Minibinder substitutions against a four-helix bundle copper-binding protein from Flavobacteriaceae

Target sequence: MKKEALISILYKCVAKCYHCADACLEEPMDMSNCIRLNNVCATTCNALAEVLSTNFKETSGLINFCFFVCQQCEKECEQHTNNHCQVCAQACKECANACQEYLQEHD

Starting binder: MSDDDDDIDKEIDEFVEFLEELFDKFLDYNNSNGDSNVFFFAEAFFQAIYRKLRAARQLKKKLKKTKNPKERRRLLRRLLLLLGFRRR

All structures and binding effects here are predictions from modelled interfaces, not measurements.

Mutant 1 combines Leu22Arg, Lys25Ala, Tyr29His and Arg86Met. The binder's Leu22, Lys25 and Tyr29, on helix 1, all meet target Phe68, with Leu22 also covering target Leu37 and Val40; Arg86 grazes target Leu25. Predicted recognition of the target is much poorer, and the starting binder remains the incumbent. No reliable pose emerges. Placing arginine's charge against a hydrophobic patch is a plausible cause, though no substitution is isolated.

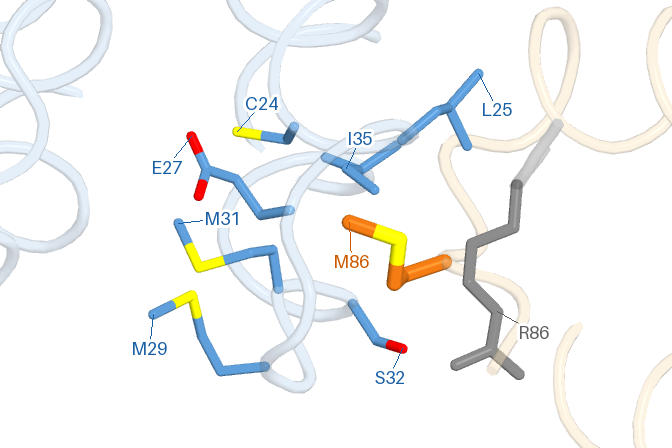
Arg86Met near target Leu25 and Met29, with the old side chain gray, the new one orange and target residues blue. Dashes in these pictures mark polar contacts in a single prediction; only those that persist from model to model count as bonds in the text.

Mutant 2 carries Glu14Arg, Phe26Glu, Phe45Leu and Leu83Val. Binder Glu14 forms a salt bridge with target Arg36, Phe26 lies against target Phe65 and Phe68, Phe45 against target Val40 and Phe65, and Leu83 brushes target Asn39. This binder is predicted to underperform the incumbent badly. Its placement is uncertain, but charge repulsion at Arg36 and lost aromatic packing could both contribute.

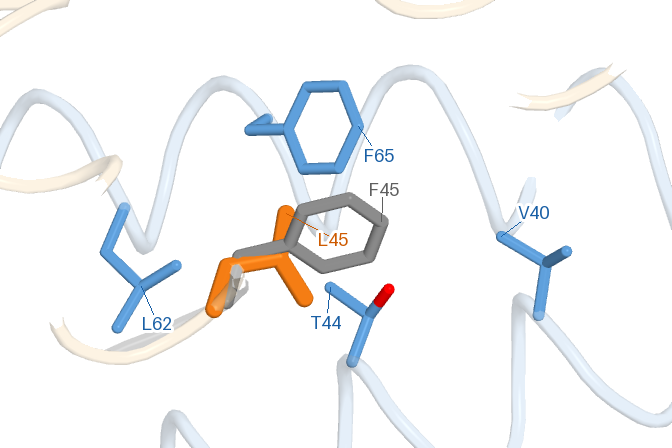
Phe45Leu beside target Val40 and Phe65.

Mutant 3 is Asn37Glu, at a helix 2 position that only skims target Glu58. The substitution is predicted to be neutral for binding and is not kept. The glutamate finds no steady partner, so little seems gained or lost.

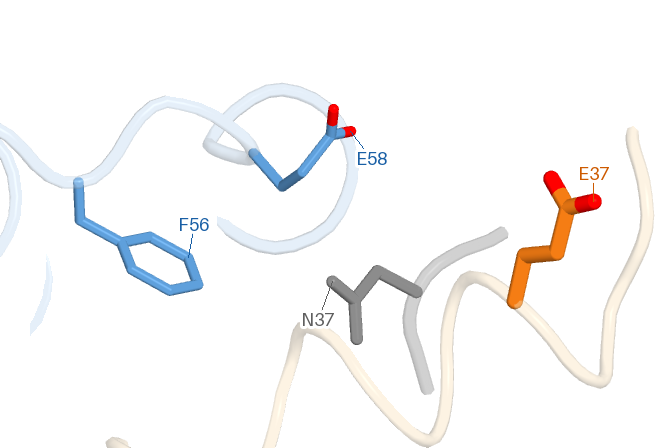
Asn37Glu near target Phe56 and Glu58.

Mutant 4 pairs Glu14Tyr with Phe18Leu. Binder Glu14 bridges to target Arg36, while Phe18 covers target Arg36, Leu37 and Val40. Predicted affinity falls, and the incumbent stays. No dependable pose is found. Tyrosine cannot form the salt bridge and leucine offers less surface than phenylalanine, so either may be responsible.

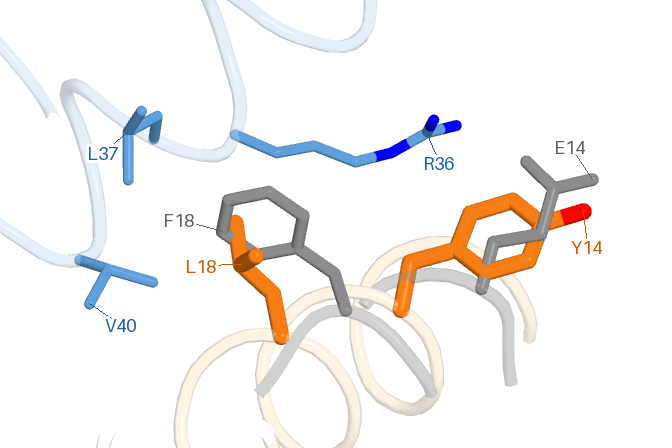
Phe18Leu and Glu14Tyr beside target Arg36, Leu37 and Val40.

Mutant 5 contains Phe26Asp and Phe40Leu. Binder Phe26 contacts target Phe65 and Phe68, and Phe40, on helix 2, contacts target Phe56. The pair severely impairs predicted binding and is dropped. The model cannot place the binder with confidence. As in mutant 2, an acid replaces a ring facing two target rings, which probably costs packing and buries a charge.

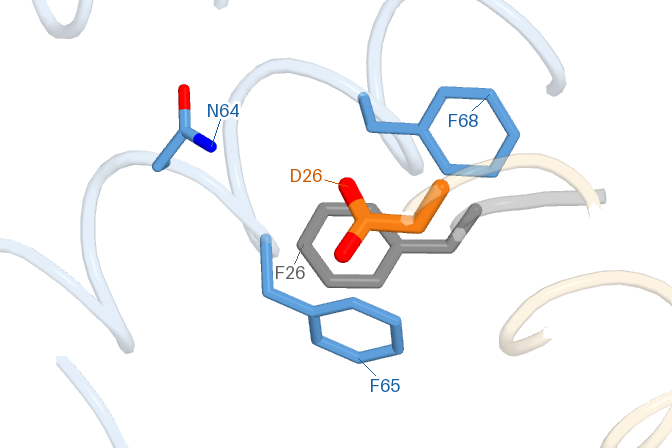
Phe26Asp beside target Asn64, Phe65 and Phe68.

Mutant 6 introduces Leu80Gln and Leu81Ala in helix 3. Binder Leu80 has no lasting target contact, and Leu81 grazes target Asp22. The modelled complex seems more tightly bound, and this mutant becomes the incumbent. Gln80 rests against target Leu25, the backbones of Ala81 and Leu83 hydrogen-bond to target Asn39 and Arg36 respectively, and binder Phe15 reaches target Arg36. Shedding leucine bulk may let the helix settle closer.

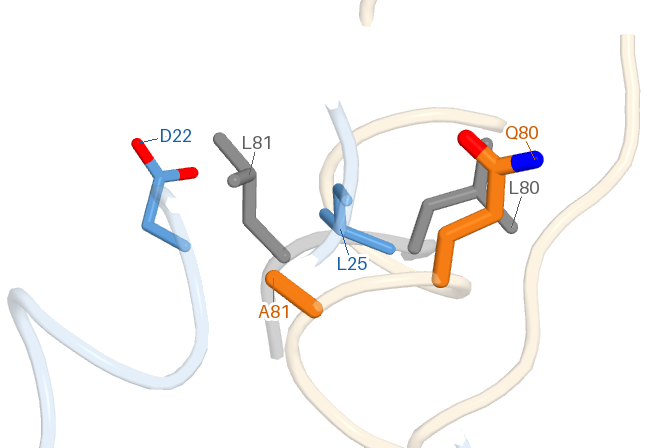
Leu81Ala and Leu80Gln near target Asp22 and Leu25, with the old binder laid onto the new pose.

Mutant 7 combines Phe26Arg and Arg51Gln. Binder Phe26 sits against target Phe65 and Phe68, whereas Arg51 only brushes target Glu50. Predicted recognition is much poorer, so neither is kept. No reliable pose results. Charges of both signs at position 26 now accompany large losses, suggesting a need for the hydrophobic ring, although other substitutions were always present.

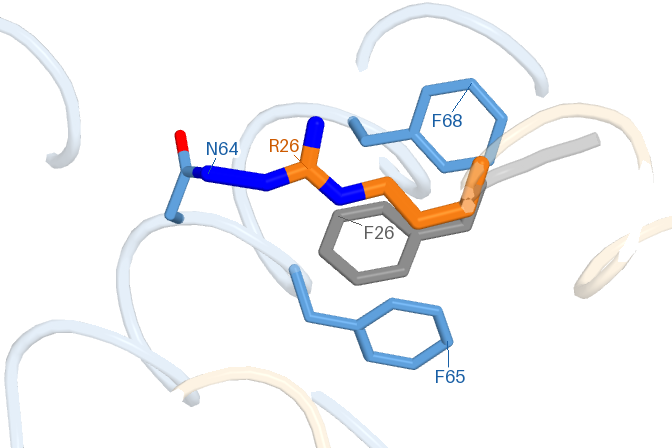
Phe26Arg beside target Asn64, Phe65 and Phe68.

Mutant 8 carries Tyr29Glu, Phe41Ala, Arg51Lys and Lys52Asn. Binder Tyr29 touches target Phe68; Phe41 covers target Gly61, Leu62 and Phe65; Arg51 skims target Glu50; and Lys52 hydrogen-bonds to target Thr43. This binder roughly matches the incumbent in predicted binding and does not replace it. Glu29 and Asn52 preserve their contacts, Lys51 has none, and Ala41 retains only target Gly61. New contacts, including binder Ala44 with target Leu62, may compensate.

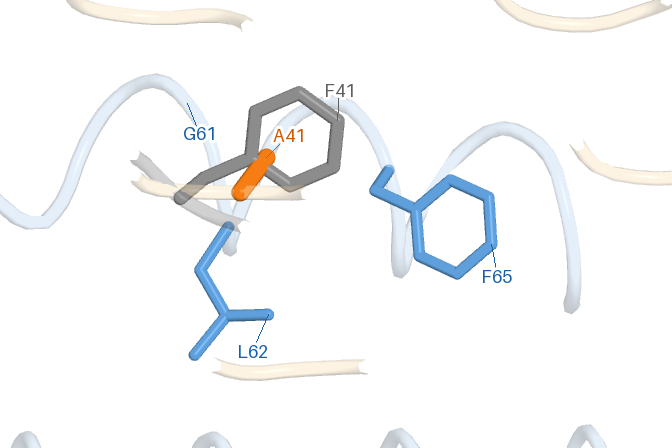
Phe41Ala beside target Gly61, Leu62 and Phe65.

Mutant 9 is Leu82Met, at a helix 3 position in slight contact with target Asn39. It is a large improvement for predicted binding and becomes the incumbent. The Met82 backbone hydrogen-bonds to Asn39, binder Lys52 shifts its packing from target Thr43 to Asn39, and binder Leu22 gains contact with target Phe68. Since the new bond uses the backbone, flexible, unbranched methionine probably helps by letting the helix seat better.

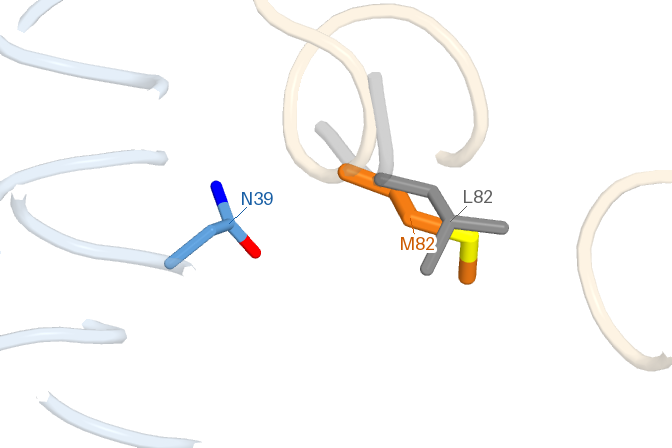
Leu82Met beside target Asn39.

Mutant 10 pairs Arg77Glu with Gly84Met. Binder Arg77, on helix 3, forms salt bridges with target Asp22 and Glu26, while the backbone of Gly84, in the following loop, hydrogen-bonds to target Ser32. Predicted affinity falls sharply, and the pair is discarded. The pose is uncertain. Glutamate would be repelled by the acidic patch, and methionine may not fit where glycine did.

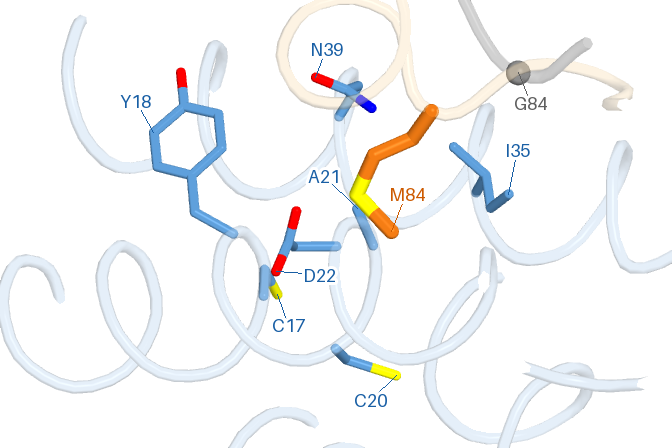
Gly84Met near target Ala21, Ile35 and Asn39, with the mutant laid onto the earlier design's pose.

Mutant 11 contains Leu22Ile and Arg86Lys. Binder Leu22 contacts target Leu37, Val40 and Phe68, and Arg86 hydrogen-bonds to the backbone of target Pro28 and Met29. The pair has little effect on predicted binding and is not kept. Ile22 retains only target Leu37, but binder Lys25 picks up target Phe68, and Lys86 bonds to the target's Glu27 backbone. Preserving each side chain's chemistry apparently suffices.

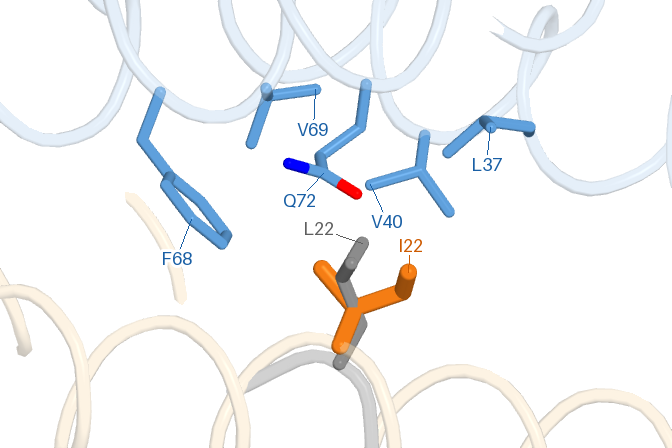
Leu22Ile among target Leu37, Val40 and Phe68.

Mutant 12 is Leu19Tyr, at a helix 1 position resting on target Val40. The modelled complex seems far more loosely bound, and the incumbent stays. Tyr19 still touches Val40, but binder Phe45 loses it, Phe15 loses target Arg36, and Lys52 loses its hydrogen bond to target Asn39. The larger ring probably crowds its neighbours out of position.

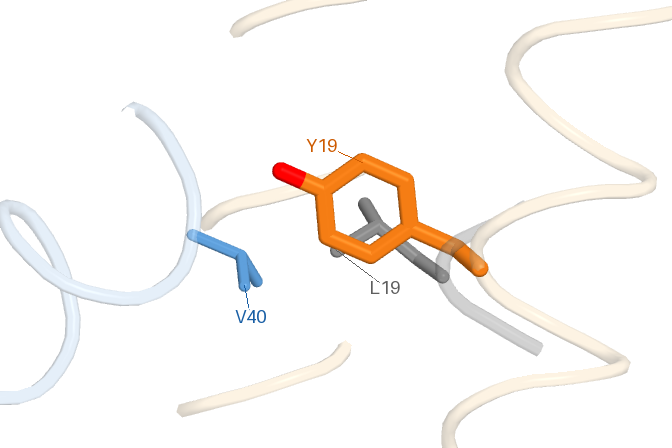
Leu19Tyr beside target Val40.

Mutant 13 introduces Phe45Tyr and Lys52His in helix 2. Binder Phe45 contacts target Val40 and Phe65, and Lys52 both touches and hydrogen-bonds to target Asn39. Predicted recognition is better, making this the incumbent. Tyr45 keeps both partners and His52 stays against Asn39, but the bonds from positions 52 and 82 to Asn39 disappear. The contacts do not explain the gain.

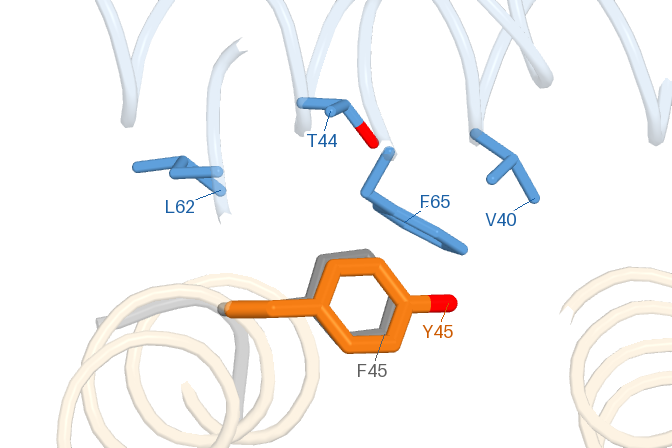
Phe45Tyr beside target Val40 and Phe65.

Mutant 14 combines Leu19Ala, Asn37Glu, Ala44Val and the reversion Tyr45Phe. Binder Leu19 now only grazes target Val40, Asn37 has no steady partner, Ala44 skims target Ala47, Val51 and Leu62, and Tyr45 contacts target Val40 and Phe65. This binder is predicted to outperform the incumbent and replaces it. Ala19 leaves the interface, Glu37 hydrogen-bonds to target Ser60 and the Gly61 backbone, Val44 meets target Leu62, and Phe45 keeps both contacts. Valine may fill a gap, but credit cannot be divided, and Asn37Glu alone was neutral in mutant 3.

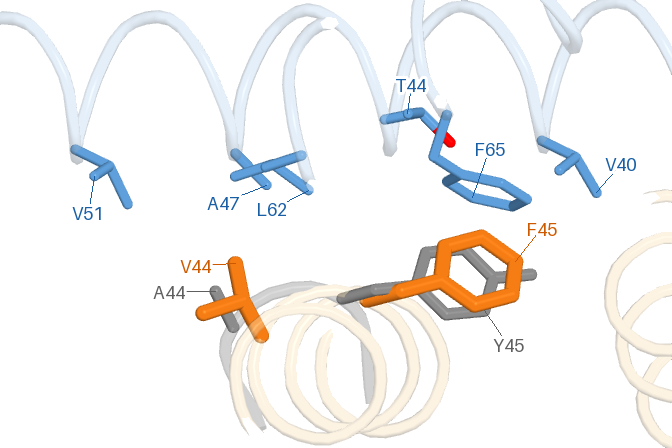
Tyr45Phe and Ala44Val near target Val40, Leu62 and Phe65.

Mutant 15 pairs Asp6Arg in helix 1 with Asn33Ala in a loop; neither original residue steadily contacts the target. The pair is predicted to be neutral and is not kept. Neither replacement makes a steady contact, which probably explains the indifference.

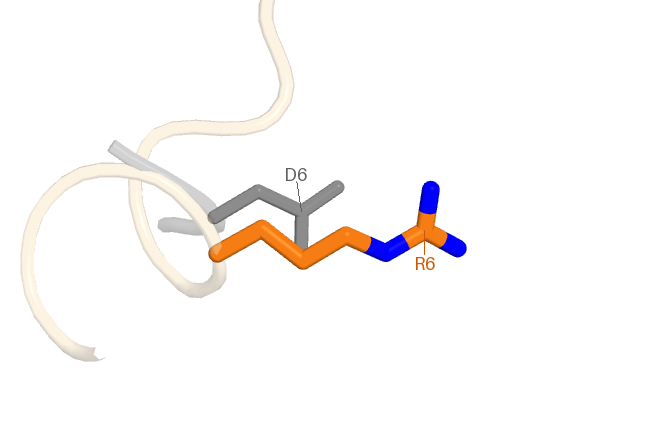
Asp6Arg, with no target residue close enough to draw.

Mutant 16 carries Tyr29Glu, Arg51Lys, His52Asp and Asn68Asp. Binder Tyr29 touches target Phe68, Arg51 bridges to target Glu50, His52 meets target Asn39, and Asn68 lies off the interface. Predicted affinity holds, and the incumbent stays. Glu29 only brushes Phe68, Lys51 loses the bridge, Asp52 hydrogen-bonds to target Thr43, and Asp68 remains unengaged. These positions appear tolerant of polar replacements.

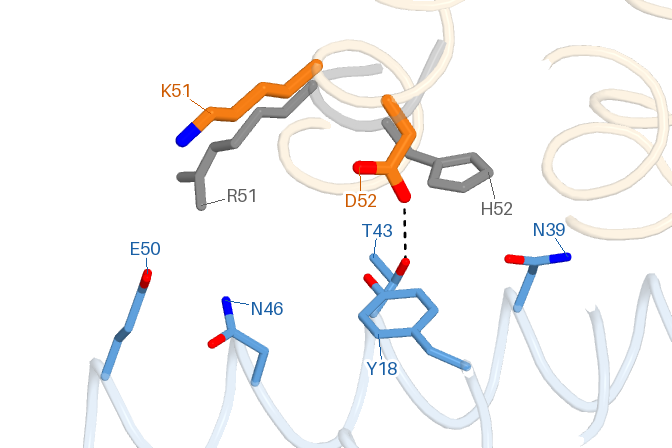
His52Asp and Arg51Lys near target Asn39, Thr43 and Glu50.

Mutant 17 contains Lys62Ala and Arg86Lys. Binder Lys62 has no steady target contact, while Arg86 bonds to the backbone of target Pro28 and Met29. The pair leaves predicted binding about the same and is not adopted. Ala62 stays clear, and Lys86 bonds to the backbone of target Leu25 and Glu27. Either basic side chain seems able to find backbone oxygens here.

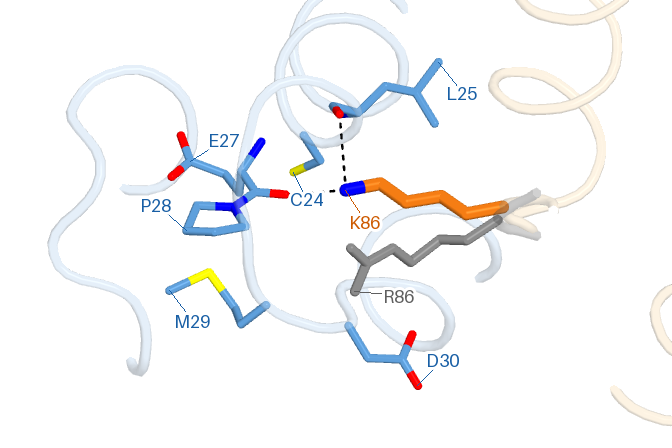
Arg86Lys beside target Leu25, Glu27, Pro28 and Met29.

Mutant 18 introduces Phe40Asp and Gln80Lys. Binder Phe40 now just skims target Glu58, and Gln80 rests on target Leu25. The modelled complex seems just as tightly bound, so the incumbent stays. Asp40 makes no steady contact, and Lys80 keeps Leu25, presumably through its aliphatic stem. This tolerance at position 40 points further to Phe26Asp as the liability in mutant 5.

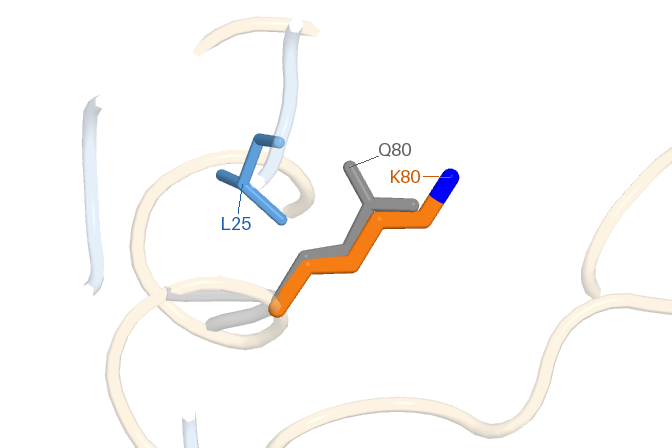
Gln80Lys beside target Leu25.

Mutant 19 pairs Glu37Leu with Phe41Ala. Binder Glu37 hydrogen-bonds to target Ser60 and Gly61, and Phe41 covers target Gly61, Leu62 and Phe65. Predicted recognition is intact, and the incumbent stays. Leu37 loses the hydrogen bonds and Ala41 retains only Leu62, but binder Phe40 now reaches target Val51 and Leu62, perhaps compensating.

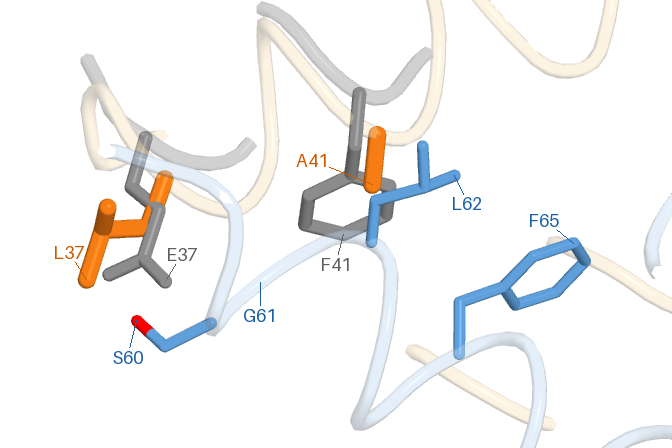
Phe41Ala and Glu37Leu beside target Ser60, Gly61, Leu62 and Phe65.

The best design overall is mutant 14, predicted to bind far better than the starting binder. It carries Leu19Ala, Asn37Glu, Ala44Val, Lys52His, Leu80Gln, Leu81Ala and Leu82Met.

Final binder: MSDDDDDIDKEIDEFVEFAEELFDKFLDYNNSNGDSEVFFFAEVFFQAIYRHLRAARQLKKKLKKTKNPKERRRLLRRLQAMLGFRRR

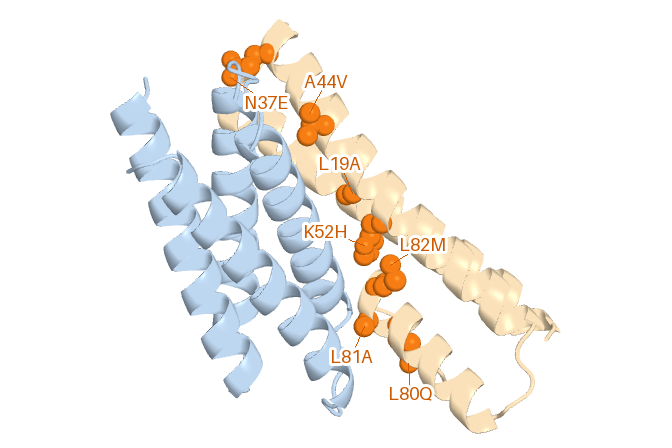
The final complex, with the target pale blue, the binder pale orange and side chains that differ from the start as orange spheres.

The predictions favor hydrophobic coverage of target Leu37, Val40, Phe65 and Phe68, with aromatic rings at binder positions 18, 26 and 45 and an aliphatic side chain at 22. They favor complementary charges beside that patch: binder Glu11 and Glu14 facing target Arg36, and binder Arg77 facing target Asp22 and Glu26. At the end of helix 3, they favor a long polar residue at binder position 80, alanine at 81, methionine at 82 and glycine at 84, with the backbone close to target Ser32, Arg36 and Asn39. Binder positions 29, 37, 40, 41, 51 and 52 appear permissive, and 86 accepts arginine or lysine.

The predictions disfavor a bulky ring at binder position 19, charges at 22 or 26, and charge reversal at 14 or 77. Only the effects of Leu82Met and Leu19Tyr are isolated gains or losses; the other preferences are inferred from combined substitutions and modelled contacts.